A methionine lies on one strand of the target, the Por secretion system C-terminal sorting domain of Raineya orbicola. The binder is a nanobody, numbered sequentially rather than by an antibody scheme. Nothing here is assayed: all structures and effects on binding are model predictions.

Target sequence: MYNPVLENWAVERVYPNPAQNKANIDLVALFDENYTIKLFNLQGIEMYEQKGSINKGFNQIEVQFGNNLPKGTYLLLLTTPSQMYQHKLIVQ

Starting nanobody: QVQLVESGGGLVQPGGRLRLSCAASGFTGPIIEMQWYRQSPGTERELVAAITIASGSTDYGDSVKGRFTISRDNAKTTVYLEMNSLKPEDTATYYCSAVTFEGQYWGRGTQVTVSS

The two are predicted to dock like this:
């Protein structure tokens, strides 16, 4: 299987996991882009959305999903025009 | 086995239309989002359009807004990319991608060429 290669930015880590009311994404980018972050539950329903900017260089994005998100497993999807990244996030 | 199969590519004149299809099969869990990417030789890959499978919510790259439409069938196993007002700069290999809890999956791509 052929995968297209890369990439303005790369995620270094997502923490804490499990998370309570927020999580951080550390990433490094080659140029500025706008992002959308979504959290999906196990049924594929979008439960949270956040938009913002990635700047050239190091970024720490705080994903502030709050205390009202039901406990459980979520798919965190970070998308920009150039690429996407996914991470399994446990909310407790 | 997981499979994504693109179809509908071809040669078309500027101002023309094409409809791409991507059929998904073999997935054991829900597909969360399906996406179209494109890449021309010597360029970086570019997200063209995305659709959240459960809701039908869509997103588009700036270069295609207003000209391209992503949609899904009622069974939510096939997504389409309707491409209108095609320009030479839309020439690329178009790749279908599916996002799941287990990871991201890619098709083999289909070629779109916009030329006189």
């Amino acid at each position: 299987m052929y995968n297209p290669v890369l990439e303005n930015w790369a995620v270094e880590r997502v923490y804490p996991n499990p998370a309570q009311n927020k999580a951080n994404i550390d990433l490094v980018a080659l140029f500025d882009e706008n992002y959308t972050i979504k959290l999906f539950n196990l049924q594929g329903i979008e439960m949270y959305e956040q938009k913002g900017s990635i700047n050239k260089g190091f970024n720490q994005i705080e994903v502030q999903f709050g205390n009202n998100l039901p406990k459980g497993t979520y798919l965190l999807l970070l998308t920009t025009p150039s690429q996407m990244y996914q991470h399994k996030l446990i909310v407790q | 086995q997981v499979q994504l199969v693109e179809s509908g590519g071809g040669l078309v004149q500027p101002g023309g239309r094409l409809r791409l299809s991507c059929a998904a099969s073999g997935f054991t869990g829900p597909i969360i989002e399906m996406q179209w990417y494109r890449q021309s030789p010597g360029t970086e890959r570019e997200l063209v359009a995305a659709i959240t499978i459960a809701s039908g919510s869509t997103d588009y790259g700036d270069s295609v807004k207003g000209r391209f439409t992503i949609s899904r069938d009622n069974a939510k196993t096939t997504v389409y990319l309707e491409m209108n007002s095609l320009k030479p700069e839309d020439t690329a290999t178009y790749y279908c991608s599916a996002v799941t809890f287990e990871g991201q999956y890619w098709g083999r791509g289909t070629q779109v060429t916009v030329s006189s």

The starting CDR3 covers that methionine, target Met84, while Glu33 in CDR1 forms a salt bridge with target Lys38. All substitutions are in the binder and are made on the baseline, the best design so far.

## Mutant 1

p.Ile32Tyr replaces a CDR1 residue resting on target Phe40 and Leu75. Predicted binding is on par with the baseline, which stays. Tyrosine adds target Gly44, but CDR3 loses some contacts while gaining another, so the changes may cancel.

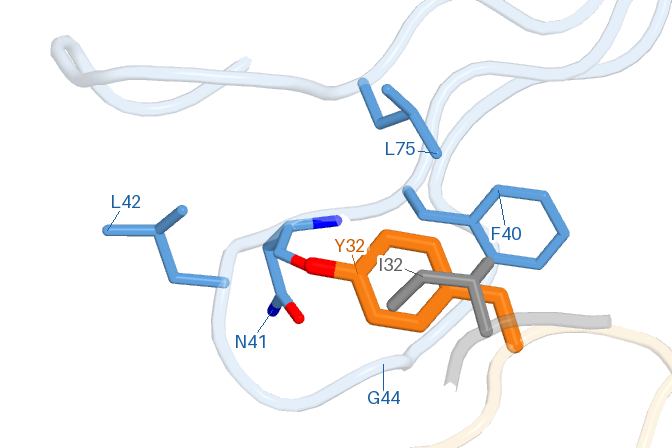
p.Ile32Tyr near target Phe40, Gly44 and Leu75, with the old side chain gray, the new one orange and target residues blue. In every panel, a dashed line is a polar contact in that particular model; some don't hold up in repeat predictions, and the text doesn't count them.

## Mutant 2

p.Val99Met + p.Gly103Tyr alters CDR3, where valine touches target Leu77 and Met84 and glycine grazes target Gln86. Predicted affinity falls sharply, and the baseline stays. No reliable binding mode emerges; either larger side chain may crowd the loop.

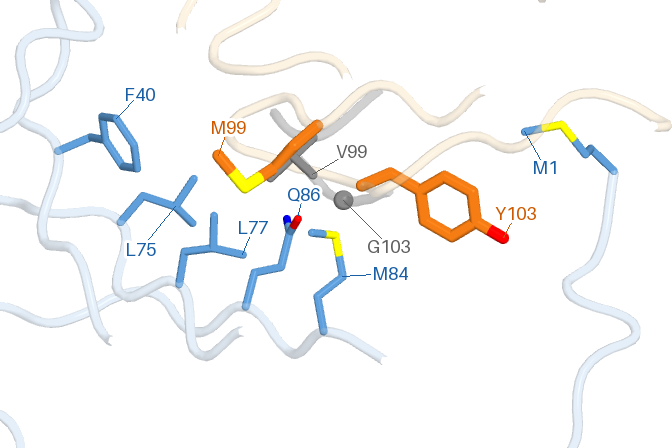
p.Val99Met + p.Gly103Tyr near target Leu77, Met84 and Gln86.

## Mutant 3

In p.Gln35Leu + p.Thr52Leu, the CDR1 glutamine grazes target Met84, and the CDR2 threonine skims target Lys38, Phe40 and Gly44. The modeled complex is destabilized, and the pair is dropped. The leucines settle against target Met84 and Phe40 respectively, so the contacts do not explain the loss.

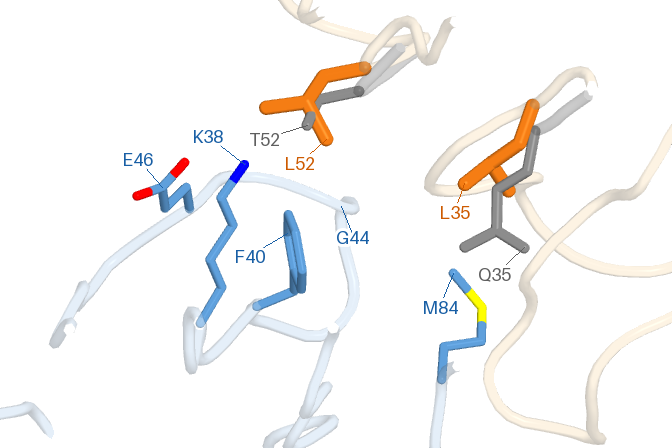
p.Gln35Leu + p.Thr52Leu near target Lys38, Phe40 and Met84.

## Mutant 4

p.Ile32Val + p.Thr52Gln changes the isoleucine on target Phe40 and Leu75 and the threonine skimming target Lys38, Phe40 and Gly44. Carrying both, the nanobody is predicted to bind more strongly and becomes the baseline. Valine keeps isoleucine's partners, while glutamine lies against target Phe40 and hydrogen-bonds to target Glu46. That bond may help, although neither substitution is tested alone.

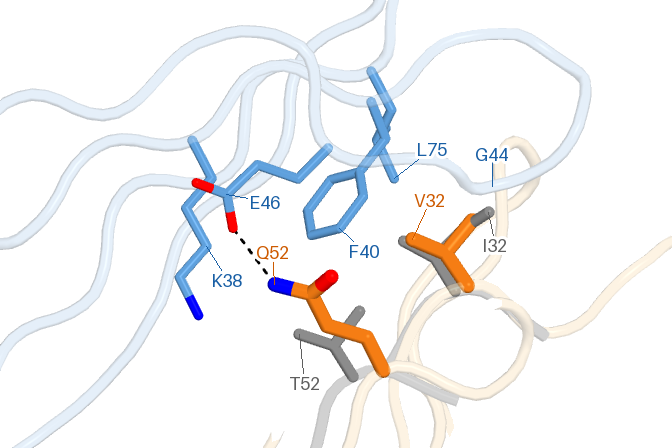
p.Ile32Val + p.Thr52Gln near target Phe40, Glu46 and Leu75.

## Mutant 5

p.Pro30Leu replaces a CDR1 proline in marginal contact with target Leu42. With this substitution, the baseline is predicted to be outperformed, and leucine is carried forward. It rests against target Gln43, and framework Arg45 gains a hydrogen bond to the backbone of target Ser82. Longer reach or a freer backbone may improve the fit.

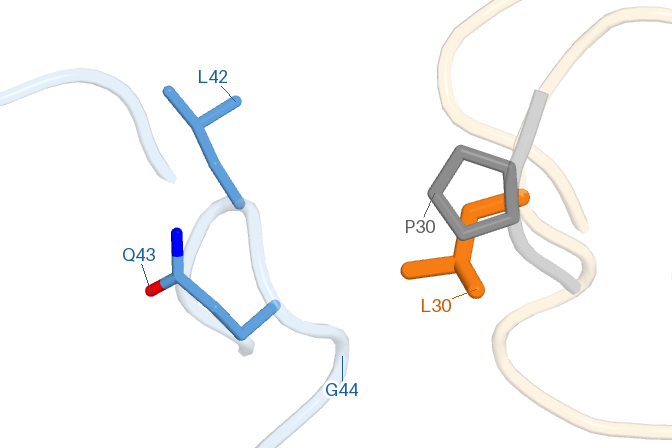
p.Pro30Leu near target Leu42, Gln43 and Gly44.

## Mutant 6

p.Phe101Ile + p.Tyr105Gly removes two CDR3 rings: phenylalanine touches target Asn41, Leu42, Tyr74 and Leu75, while tyrosine has no lasting partner. Predicted binding is much looser than the baseline's, which stays. Isoleucine retains only target Leu42, and glycine makes no stable contact. Lost packing is a plausible cause, though glycine may also slacken the loop.

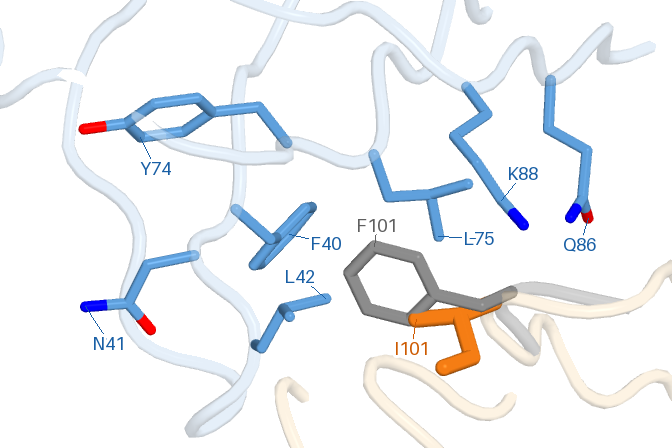
p.Phe101Ile near target Asn41, Leu42, Tyr74 and Leu75.

## Mutant 7

p.Phe101Trp + p.Gln104Leu changes the same phenylalanine and a CDR3 glutamine that touches target Met84 and makes a backbone hydrogen bond to target Gln86. Predicted affinity rises, giving a new baseline. Tryptophan spans target Leu42, Thr73, Tyr74, Leu75 and Lys88, and leucine meets target Met84 and Gln86. Framework Tyr37 and Trp106 also close on the methionine. Broader nonpolar burial probably helps, but the credit cannot be divided.

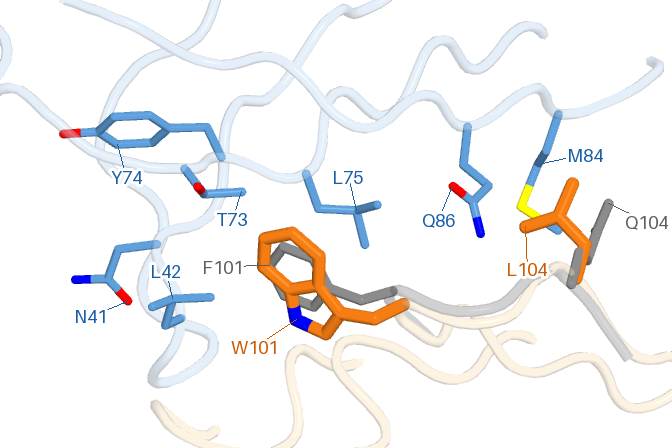
p.Phe101Trp + p.Gln104Leu near target Leu42, Tyr74, Leu75, Met84 and Gln86.

## Mutant 8

p.Val99Trp + p.Glu102Asn replaces the valine on target Leu77 and Met84 and a CDR3 glutamate grazing target Gln86. The modeled complex is severely destabilized, and the baseline stays. The nanobody cannot be placed with confidence. Tryptophan may be too bulky here, although the lost charge could contribute.

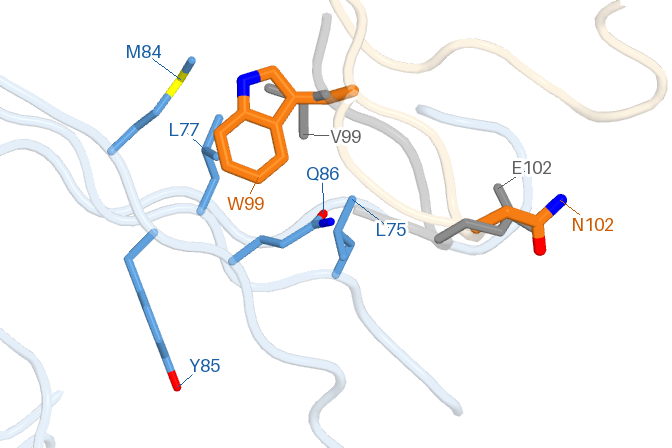
p.Val99Trp + p.Glu102Asn near target Leu77, Met84 and Gln86.

## Mutant 9

p.Gln35Leu, now alone, replaces a glutamine that has come to rest on target Met84. The mutant is expected to bind no differently from the baseline and is not kept. Leucine holds the same contact, and binder Tyr37 gains a hydrogen bond to the backbone of target Thr80. Lost packing by binder Val32 and Val99 may offset this.

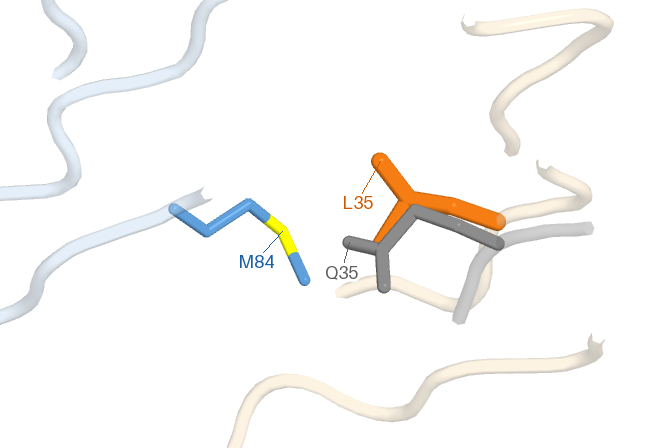
p.Gln35Leu beside target Met84.

## Mutant 10

p.Trp101Arg replaces the ring spanning target Leu42, Thr73, Tyr74, Leu75 and Lys88. Against this mutant, the baseline is predicted to remain by far the better binder. No dependable complex is found. Arginine probably cannot replace the broad nonpolar face, and it would bring positive charge near target Lys88.

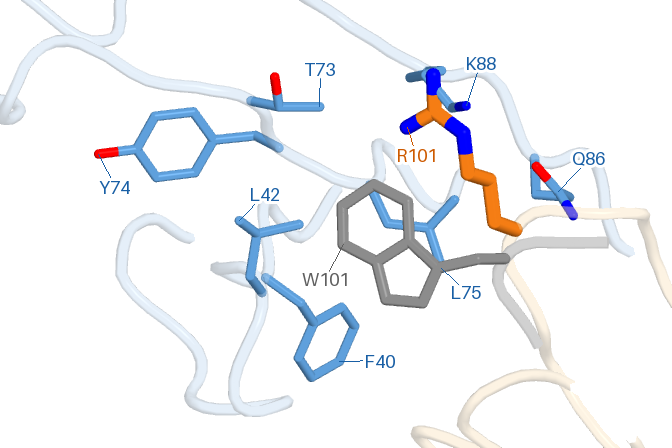
p.Trp101Arg, laid onto the earlier design's pose, near target Leu42, Tyr74, Leu75 and Lys88.

## Mutant 11

p.Leu104Ile moves the branch point of the side chain touching target Met84 and Gln86. Predicted binding is tighter, and the mutant becomes the baseline. Isoleucine adds target Tyr85, binder Trp101 gains a backbone hydrogen bond to target Gln86, and Tyr37 bonds to the backbone of target Thr80. Binder Val99 takes over target Leu75 from Val32. Branching nearer the backbone may seat CDR3 better along the strand.

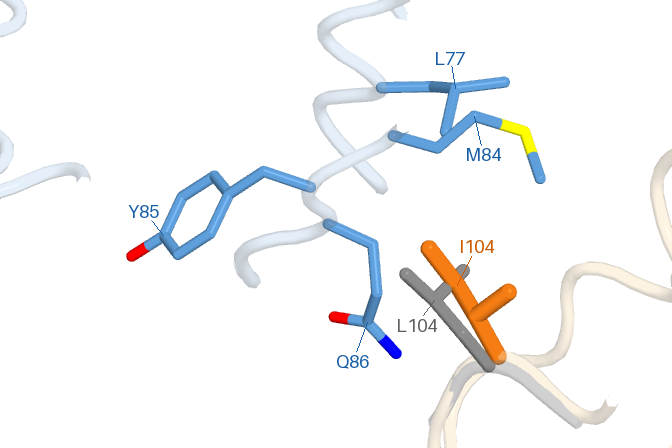
p.Leu104Ile near target Met84, Tyr85 and Gln86.

## Mutant 12

p.Gly103Ala + p.Ile104Tyr changes the glycine grazing target Gln86 and the isoleucine along target Met84, Tyr85 and Gln86. Predicted affinity falls, so the baseline stays. Alanine remains peripheral, tyrosine keeps only target Met84, and binder Val99 loses target Leu75 and Met84. Added bulk at either position may displace the loop.

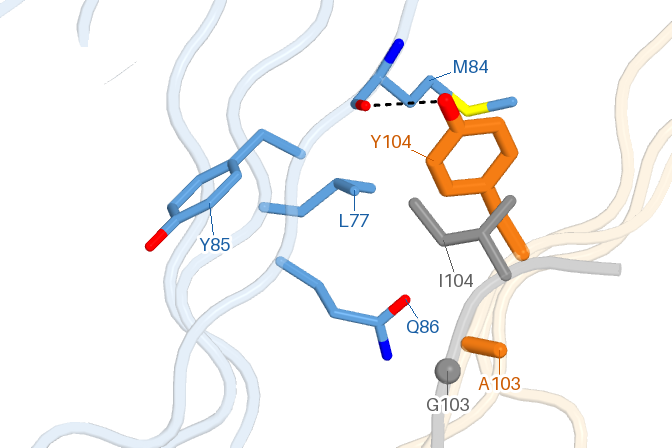
p.Gly103Ala + p.Ile104Tyr near target Met84, Tyr85 and Gln86.

## Mutant 13

p.Val32Trp + p.Trp101Tyr replaces the valine on target Phe40 and the tryptophan stretching from target Leu42 to Lys88. The modeled complex is destabilized, and the pair is dropped. Binder Trp32 spreads over target Phe40, Leu42, Gly44 and Leu75 and bonds to the backbone of target Asn41. Binder Tyr101 loses target Thr73, Tyr74 and Leu75, and its backbone bond shifts from target Gln86 to Lys88. CDR1's gains apparently fail to cover CDR3's losses.

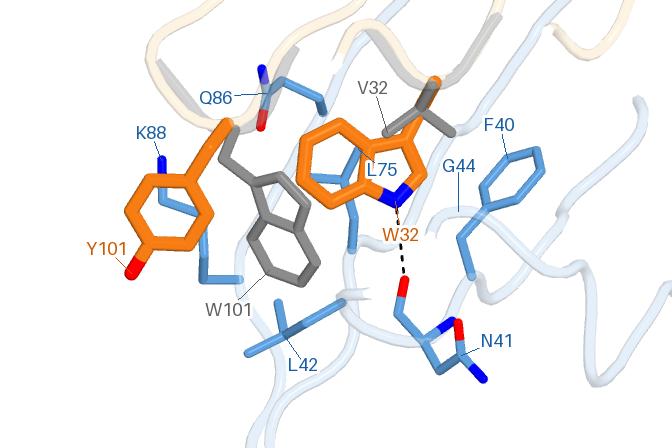
p.Val32Trp + p.Trp101Tyr near target Phe40, Leu42, Leu75 and Lys88.

## Mutant 14

p.Leu30Asp + p.Val99Ile changes the leucine on target Gln43 and the valine on target Leu75, Leu77 and Met84. Carrying both, the nanobody is predicted to be a much weaker binder, and the baseline stays. Aspartate finds no lasting partner, isoleucine loses target Leu75, and binder Tyr37 loses its hydrogen bond. Either substitution could be responsible.

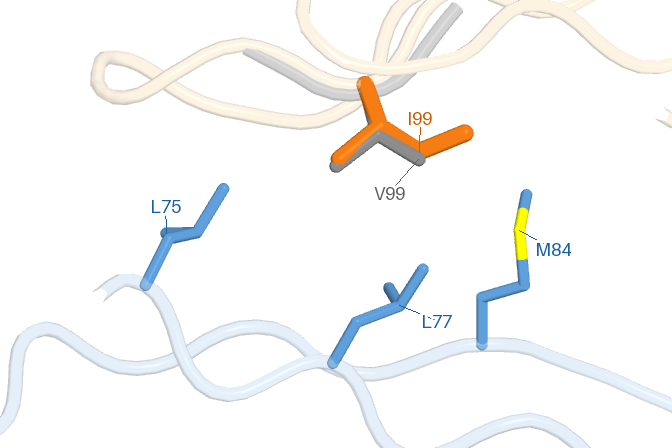
p.Val99Ile near target Leu75, Leu77 and Met84.

## Mutant 15

p.Ile104Lys puts a charge in place of the isoleucine along target Met84, Tyr85 and Gln86. With this substitution, the baseline is predicted to remain the better binder. Lysine touches target Met84 and forms hydrogen bonds with it and target Gln86, while binder Asp59 pairs with target Lys38. Contact with target Tyr85 and the hydrogen bonds from binder Tyr37 and Trp101 disappear, suggesting that the polar gains do not replace isoleucine's fit.

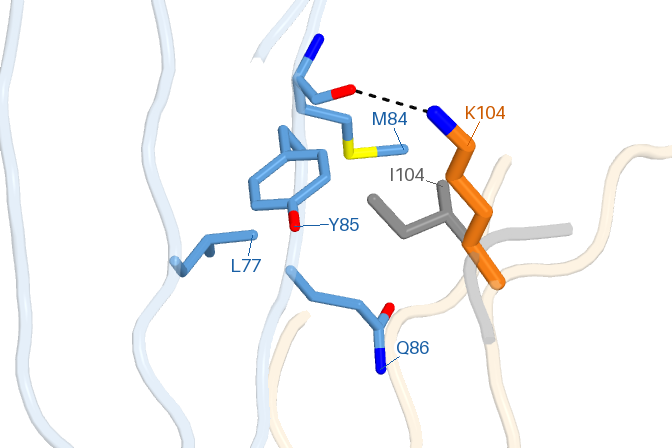
p.Ile104Lys near target Met84, Tyr85 and Gln86.

## Mutant 16

p.Leu30Ile reshapes the side chain resting on target Gln43. Predicted binding is on par with the baseline, so leucine stays. Isoleucine makes the same contact, which suggests that branching matters little here.

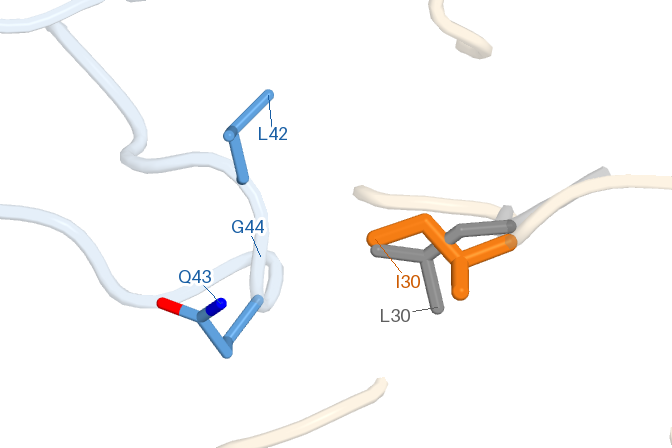
p.Leu30Ile near target Leu42, Gln43 and Gly44.

## Mutant 17

p.Gln52Gly + p.Gly103Glu replaces the glutamine engaging target Phe40 and Glu46 and the glycine grazing target Gln86. Predicted affinity falls, and the baseline stays. Binder Gly52 loses both partners, and Glu103 remains peripheral. Binder Asp59 gains a salt bridge to target Lys38, but the missing glutamine or the added glutamate presumably costs more.

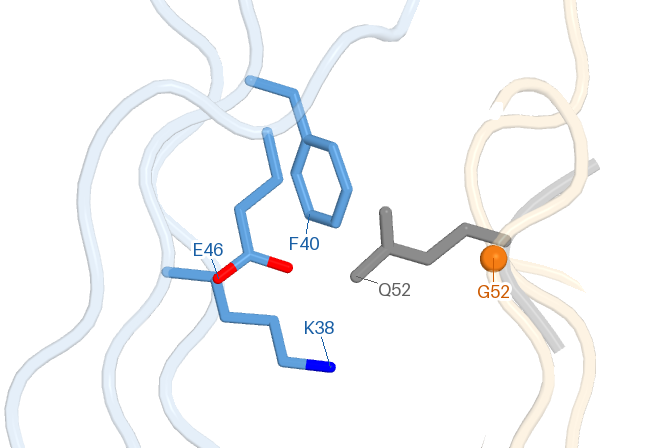
p.Gln52Gly near target Lys38, Phe40 and Glu46.

## Mutant 18

p.Val99Leu + p.Ile104Leu changes the valine on target Leu75, Leu77 and Met84 and the isoleucine along target Met84, Tyr85 and Gln86. The modeled complex is destabilized, and the pair is dropped. Binder Leu99 trades target Met84 for Phe40 and Gln86, and Leu104 keeps isoleucine's partners. Binder Trp101 loses its backbone hydrogen bond, so undoing mutant 11 may explain part of the decline.

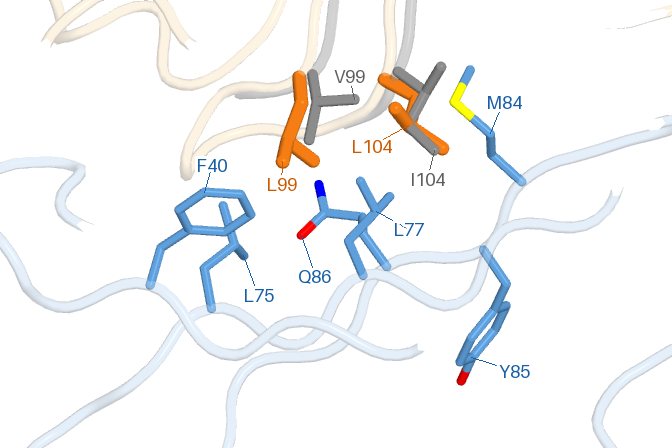
p.Val99Leu + p.Ile104Leu near target Leu75, Leu77, Met84 and Gln86.

## Best design

Mutant 11 is the best overall, carrying p.Pro30Leu + p.Ile32Val + p.Thr52Gln + p.Phe101Trp + p.Gln104Ile. It is predicted to bind far better than the starting nanobody, with a confidently modeled interface.

Final sequence: QVQLVESGGGLVQPGGRLRLSCAASGFTGLIVEMQWYRQSPGTERELVAAIQIASGSTDYGDSVKGRFTISRDNAKTTVYLEMNSLKPEDTATYYCSAVTWEGIYWGRGTQVTVSS

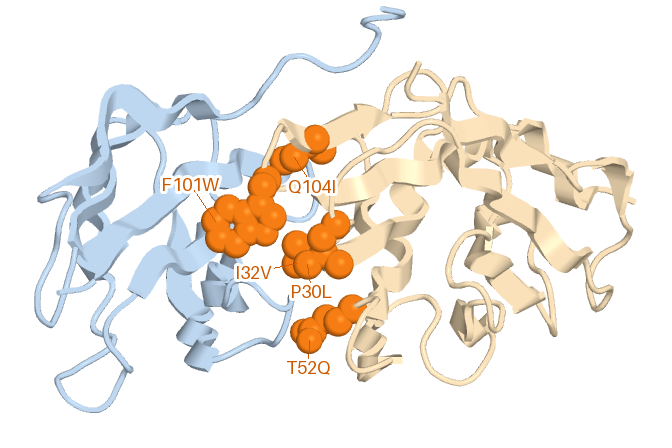
The final complex, with the target pale blue, the binder pale orange and side chains that differ from the start as orange spheres.

## What the target wants

The predictions favor a closely fitted, largely nonpolar CDR3. Binder position 101 suits a broad aromatic, with tryptophan covering the patch around target Leu42, Tyr74 and Leu75. Position 104 prefers isoleucine along target Met84 to Gln86, and Val99 fits against target Leu75, Leu77 and Met84.

Around this core, the favored design has leucine or isoleucine at 30 for target Gln43, valine at 32 for target Phe40, and glutamine at 52 for target Glu46. It retains Glu33's salt bridge to target Lys38, and its framework Tyr37, Arg45 and Leu47 bond to the backbone of target Thr80 to Ser82.

The predictions argue against arginine at 101 and lysine at 104. Enlarging Val99 or Gly103 and shrinking residue 101 also look unfavorable, although that evidence comes only from paired substitutions.